# Substitutions in a minibinder against a PAAR domain-containing protein

The target is a PAAR domain-containing protein from Osedax symbiont Rs1.

Target sequence: MSYIIRQGDPTTTGGSVTQGHGLFETFGKPTTLEGMIATCPACKKGSGPIKPVSKRSCDVEGKVVIIQGDIVQCGCSPGANTVIATQFEATATA

Starting binder: MKKIPIDKMVEAIEEVLRKYVHGAEDNVIEAMAKSIAKRFVKKFGKDEFSREDVIEVADDLLKKFKGPRVRSFIREMKEKLLKVID

The predicted pose of the binder on its target:
Amino acid sequence: MSYIIRQGDPTTTGGSVTQGHGLFETFGKPTTLEGMIATCPACKKGSGPIKPVSKRSCDVEGKVVIIQGDIVQCGCSPGANTVIATQFEATATA
Amino acid sequence: MKKIPIDKMVEAIEEVLRKYVHGAEDNVIEAMAKSIAKRFVKKFGKDEFSREDVIEVADDLLKKFKGPRVRSFIREMKEKLLKVID
């Protein structure tokens, strides 16, 4: 399921999404877009940009929205840190 | 001088949002528009807004958001809302 990620959403390594578009919110929280930052407590780098892992057509100002399962490019092995949605109504086509 | 009620404000904001948010389902666009309209409700404590209210919120948003695309959206939203009022 292609659930949209928002600022504050958790990641699989215990991090959190720190950014979203402050004006374009999804159900009261800023909508997270490609290249925005999530943290990671499990690696020395401690954070990284979130990258889409699948094609999707939904964008805000030309940047695609981030959905559940997208990868945080922190210092962990590729794919180890992914974002977890906290809302289950808004989806992006994948 | 007329005022714009909150439901027409949401409708107008949705129209402008579709120029800046692509491929989103209607419920996503509606949620974004309602969130923006809530800024008016939170600031003024009412459900209909004058020209001056729209100008004030637009000016506040332009001070807060510096990206060229979001500022273009704010300006278009302002103009759309003022046109509905007029």

All structures and binding effects here were computed, not observed in an experiment.

## Aspartate in place of Glu25, methionine in place of Phe73

This pair of binder substitutions was expected to weaken binding greatly. Asp25, in a loop, gained a hydrogen bond to target Thr93, while Met73, in helix 4, still lay against target Leu23 and Phe24. However, binder Tyr20 lost its backbone hydrogen bond to target Glu61, and binder Ile36 and Arg39 lost packing. Removing the rigid ring may have loosened the site, though this mutant could not separate the two changes.

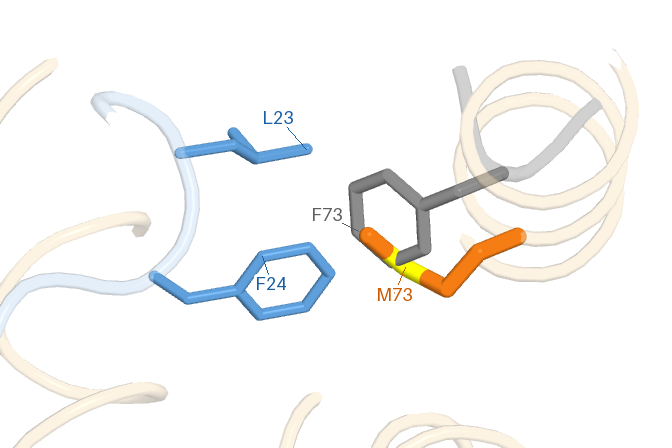
Methionine in place of binder Phe73 beside target Leu23 and Phe24, with the old side chain gray, the new one orange and the target blue. These views use one predicted model apiece and draw its polar contacts as dashes; a bond that most other predictions lack is treated as absent in the text.

## Threonine in place of Val21

With threonine here, predicted affinity fell sharply. The binder's loop valine had packed against target Val60. Threonine is similar in shape but swaps a methyl for a hydroxyl, probably a poor trade against a hydrophobic partner. The mutant could not be placed reliably on the target, so that explanation remained a guess.

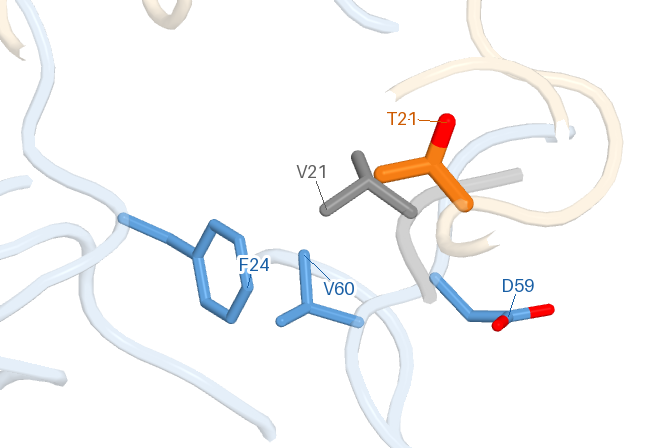
Threonine in place of binder Val21, with target Phe24, Asp59 and Val60.

## Threonine in place of Glu25

The modelled interface with Thr25 was far worse than that of the parent sequence, still the starting binder. Glutamate had only grazed target Thr91, and threonine grazed Thr91 and Thr93. Binder Gly23 even gained a backbone hydrogen bond to target Thr93, so the contacts did not explain the drop.

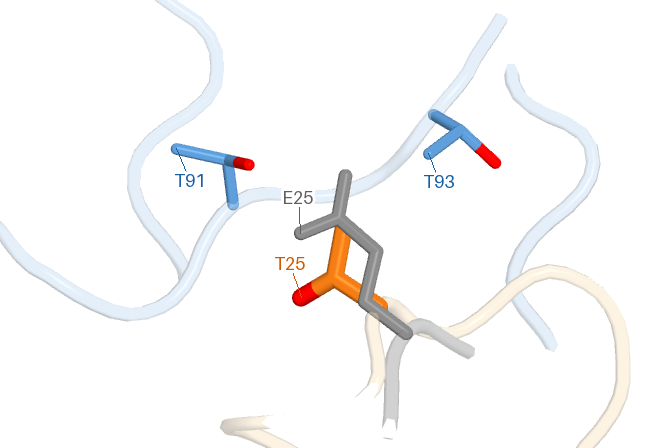
Threonine in place of binder Glu25, with target Thr91 and Thr93.

## Methionine in place of Glu25

Predicted binding after this substitution was greatly reduced. Methionine packed against target Thr91 more fully than glutamate had, to no benefit. Like threonine, it removed a negative charge just before helix 2, where acidic residues often stabilize a helix, so the cost may have arisen within the binder.

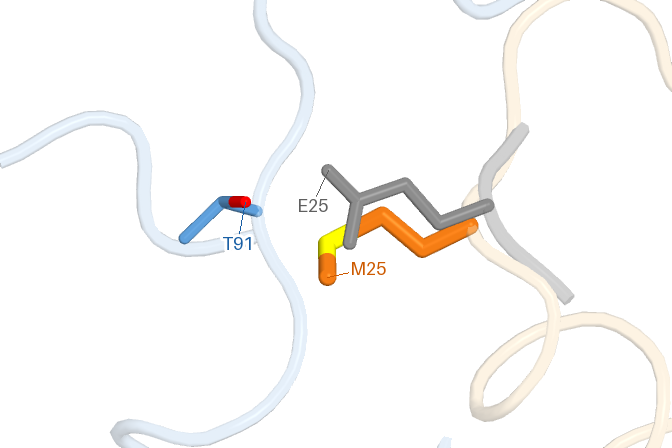
Methionine in place of binder Glu25, with target Thr91.

## Lysine in place of Arg69

For the Lys69 mutant, computed affinity improved. Both residues, in binder helix 4, packed on target Glu61 and hydrogen-bonded to its backbone. Lysine kept the positive charge beside that acidic residue, and its slimmer tip may have fitted more easily, though the contacts showed no difference. This mutant became the parent sequence.

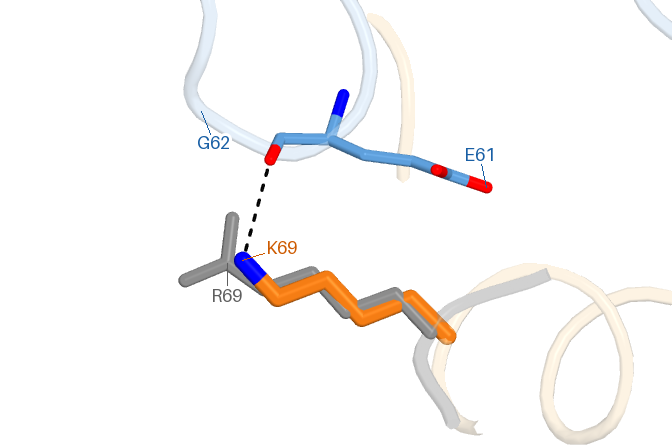
Lysine in place of binder Arg69, with target Glu61 and Gly62.

## Methionine in place of Glu14, isoleucine in place of Leu17

After these substitutions in helix 1, the binder was predicted to bind tighter. Position 14 had no consistent contact with the target either way, and Ile17 only brushed target Phe24, where leucine had packed against it. The contacts therefore explained little, and neither change could take the credit alone. Both were carried forward.

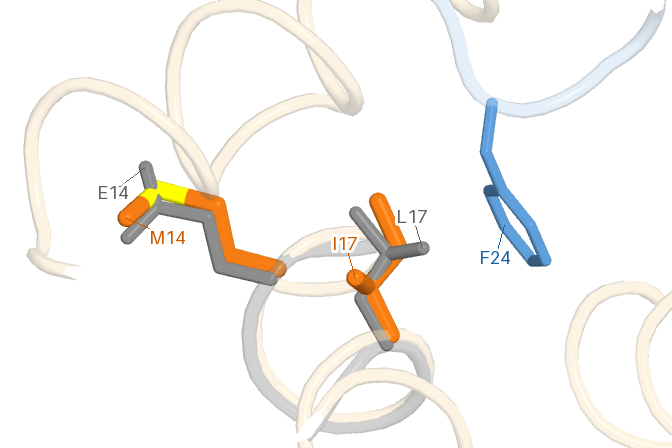
Isoleucine in place of binder Leu17 and methionine in place of Glu14, with target Phe24.

## Arginine in place of Ala31, serine in place of Lys69

Together these were expected to weaken binding. Arg31, in helix 2, still packed on target Phe27, and Ser69 still touched and hydrogen-bonded to target Glu61. Elsewhere, binder Val28 came away from target Ile4, and binder Leu61 from target Leu23. Either the bulk at 31 or the lost charge at 69 could have been responsible, and neither was kept.

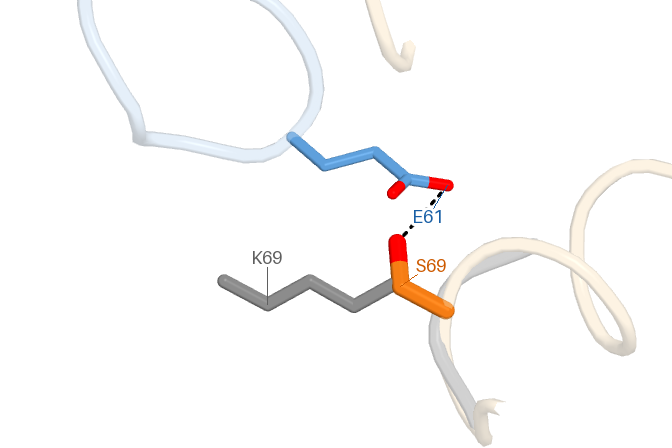
Serine in place of binder Lys69, with target Glu61.

## Alanine in place of Ile17

With alanine here, predicted affinity was preserved. It brushed target Phe24 much as isoleucine had, and binder Met32 picked up packing on target Thr31. A large side chain at 17 thus seemed dispensable, but with no gain, the parent sequence kept Ile17.

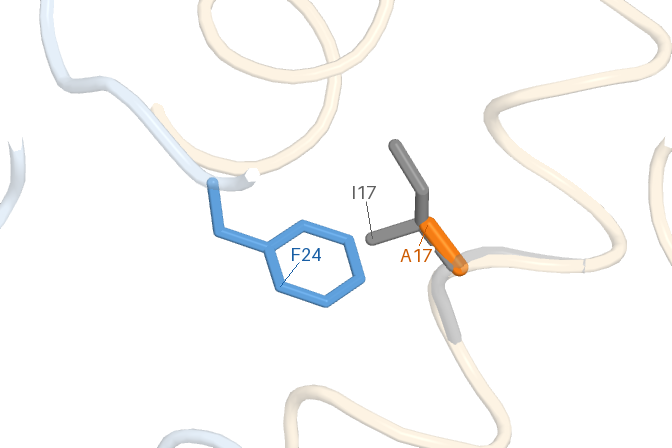
Alanine in place of binder Ile17, with target Phe24.

## Serine in place of Ala31

The modelled interface with Ser31 was better than that of the parent sequence. Serine kept alanine's packing on target Phe27 and added a hydrogen bond to that residue's backbone, while binder Asn27 also came to rest on Phe27. A small hydroxyl probably suited this spot because it could reach the backbone without crowding it. Ser31 joined the parent sequence.

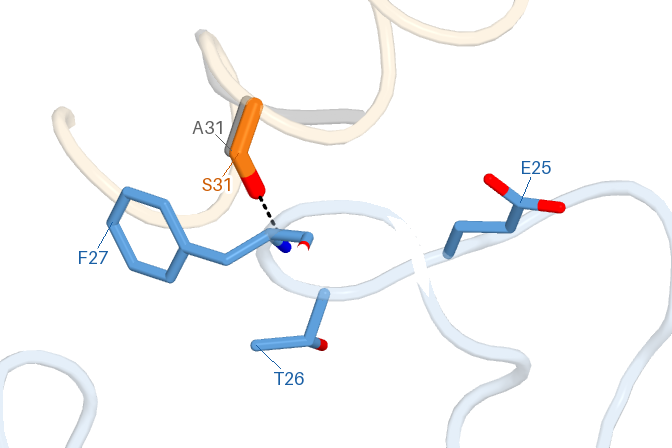
Serine in place of binder Ala31, with target Glu25, Thr26 and Phe27.

## Arginine in place of Ser35, leucine in place of Arg39

Computed binding was reduced after these helix 2 substitutions. Arg35 replaced serine's hydrogen bond to target Glu25 with a salt bridge. Leu39, however, could not reproduce arginine's hydrogen bond to the backbone of target Gly22, and made only slight contact with target Leu23. Binder Asn27 and Val28 also lost contacts, suggesting that the helix had shifted. The salt bridge did not rescue the pair, which was dropped.

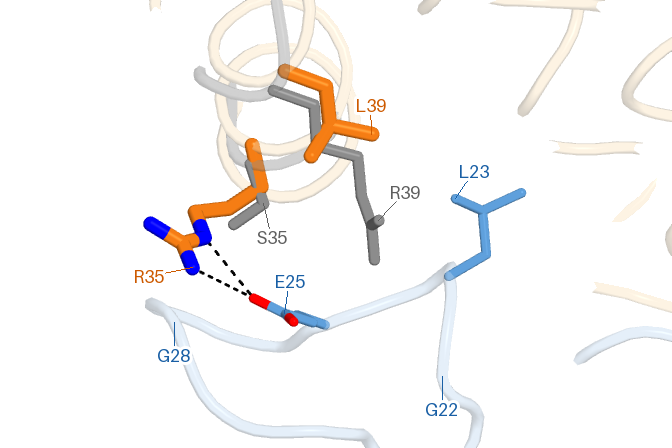
Arginine in place of binder Ser35 and leucine in place of Arg39, with target Gly22, Leu23, Glu25 and Gly28.

## Lysine in place of Arg18, asparagine in place of Asp59

For this mutant, predicted affinity held steady. The binder positions, in helices 1 and 3 respectively, had no lasting contact with the target before or after, which plausibly explained why these mild changes mattered so little. Neither was carried forward.

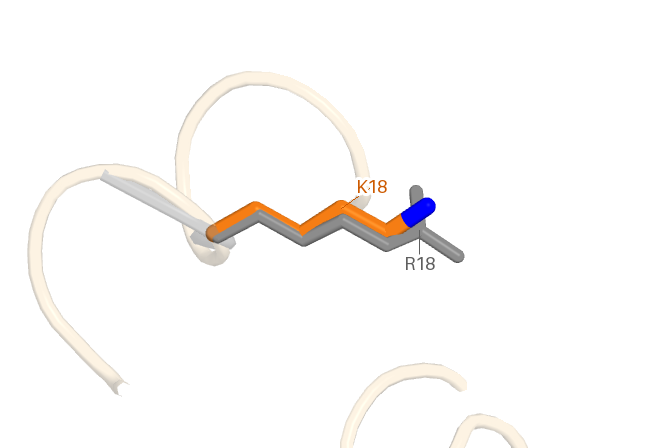
Lysine in place of binder Arg18, with no target residue close enough to draw.

## Lysine in place of Asn27

After this substitution in helix 2, the binder was expected to bind as before. Lysine kept the hydrogen bond to the backbone of target Glu89 but gave up asparagine's packing on target Phe27. Either hydrogen-bond donor seemed adequate, and Asn27 stayed.

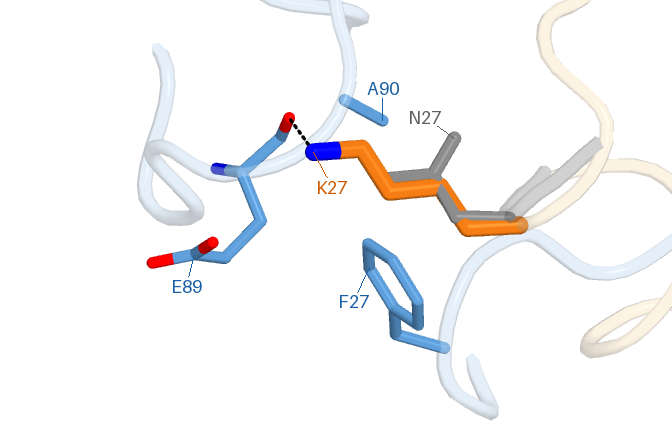
Lysine in place of binder Asn27, with target Phe27, Glu89 and Ala90.

## Threonine in place of Val70

Threonine here was predicted to leave binding as it was. In helix 4, it retained valine's packing on target His21 and Leu23 and its backbone hydrogen bond to target Glu61, and added hydrogen bonds to His21 and Glu61. These may only have repaid the cost of taking a hydroxyl out of water. The parent sequence kept Val70.

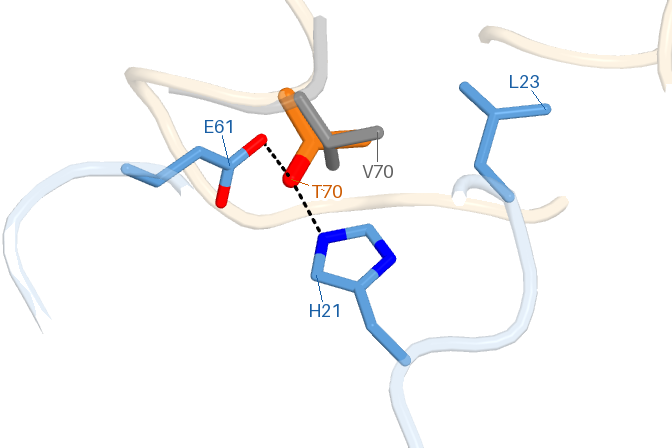
Threonine in place of binder Val70, with target His21, Leu23 and Glu61.

## Tryptophan in place of Gly23

With tryptophan in this binder loop, computed affinity dropped steeply. Glycine had just skimmed target Ser57 and Cys58, whereas tryptophan packed on target Ile4, Cys58, Val65 and Ala92 and hydrogen-bonded to the backbone of target Asp59. Meanwhile, binder Tyr20 and His22 lost their backbone pairing with target Glu61 and Asp59, and binder Val21 left target Val60. The large ring apparently pried the loop out of position.

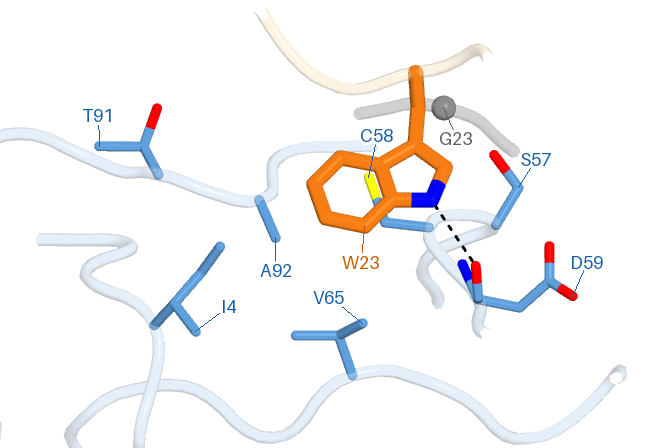
Tryptophan in place of binder Gly23, with target residues including Ile4, Cys58, Asp59, Val65 and Ala92.

## Aspartate in place of Glu25

The modelled interface with Asp25 alone was about equal to that of the parent sequence, which kept Glu25. Aspartate grazed target Thr91 just as glutamate had. Its tolerance, unlike threonine and methionine, suggested that the negative charge mattered. It also cast suspicion on Met73 in the first mutant, although the parent sequence had changed since then.

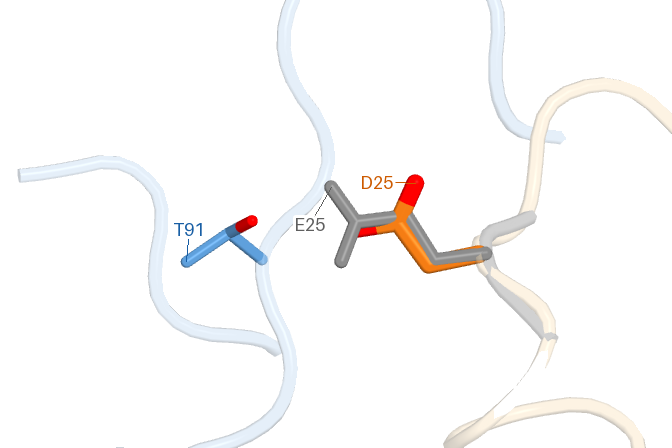
Aspartate in place of binder Glu25, with target Thr91.

## Histidine in place of Phe73, leucine in place of Ile74

Predicted binding after these helix 4 substitutions was reduced. His73 stayed on target Phe24 and hydrogen-bonded to target Glu61, but abandoned target Leu23, which Leu74 still touched. Binder Arg39 also lost its hold on target Gly22 and Leu23. A polar ring probably covered this hydrophobic patch less well, though Leu74 may have contributed. Neither was kept.

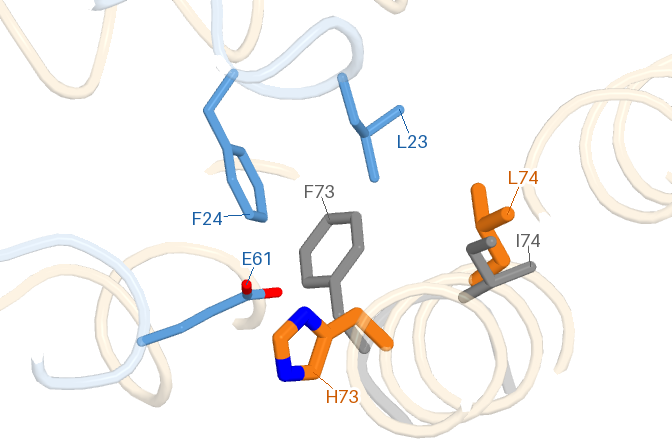
Histidine in place of binder Phe73 and leucine in place of Ile74, with target Leu23, Phe24 and Glu61.

## Glutamate in place of Lys64

For the Glu64 mutant, computed affinity was essentially unchanged. Neither side chain at this position in binder helix 3 made a stable contact with the target, which probably explained why even a charge reversal was tolerated. Lys64 stayed.

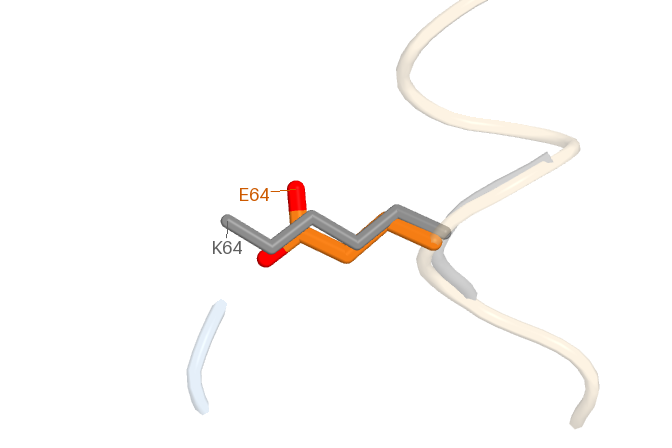
Glutamate in place of binder Lys64, with no target residue near enough to show.

## Isoleucine in place of Tyr20, tyrosine in place of His22

After these substitutions, the binder was predicted to bind far more loosely. Ile20, at the end of helix 1, packed on target Glu61 but lost the backbone hydrogen bond to it. Tyr22 kept the backbone pairing with target Asp59 but lacked histidine's additional hydrogen bond. Binder Lys69 also lost its bond to the Glu61 backbone. Either change might have disturbed this polar network, and both were discarded.

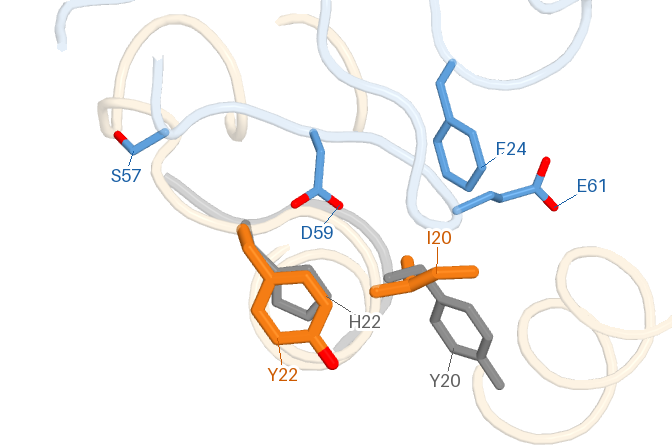
Tyrosine in place of binder His22 and isoleucine in place of Tyr20, with target Phe24, Ser57, Asp59 and Glu61.

## The resulting design

The best design carried Met14, Ile17, Ser31 and Lys69. Its interface was modelled with confidence, and its predicted binding was far better than that of the starting binder.

Final binder: MKKIPIDKMVEAIMEVIRKYVHGAEDNVIESMAKSIAKRFVKKFGKDEFSREDVIEVADDLLKKFKGPKVRSFIREMKEKLLKVID

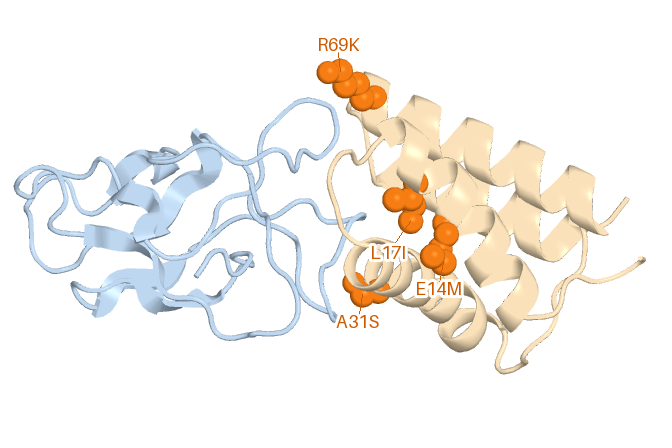
The whole final complex, with the target pale blue, the binder pale orange and the side chains that differ from the start as orange spheres.

## What this target wants from a binder

The predictions favored hydrophobic cover for target Leu23 and Phe24, supplied by binder Met32, Ile36, Leu61, Phe65, Val70, Phe73 and Ile74. Both mutants that replaced Phe73 fared worse, although each carried a second change.

They also favored backbone pairing of binder Tyr20 and His22 with target Glu61 and Asp59, with hydrophobic Val21 on target Val60, a tiny glycine at binder position 23 and an acidic residue at 25. Around the edges, the preferred binder residues were hydrogen-bond donors: Lys69 to the backbone of target Glu61, a small Ser31 to that of Phe27, Arg39 to that of Gly22, and asparagine or lysine at 27 to that of Glu89.

The models argued against bulk at binder position 23, a hydroxyl at 21 and loss of the charge at 25. New packing or a salt bridge brought no predicted benefit in mutants that also lost existing hydrogen bonds to the target's backbone.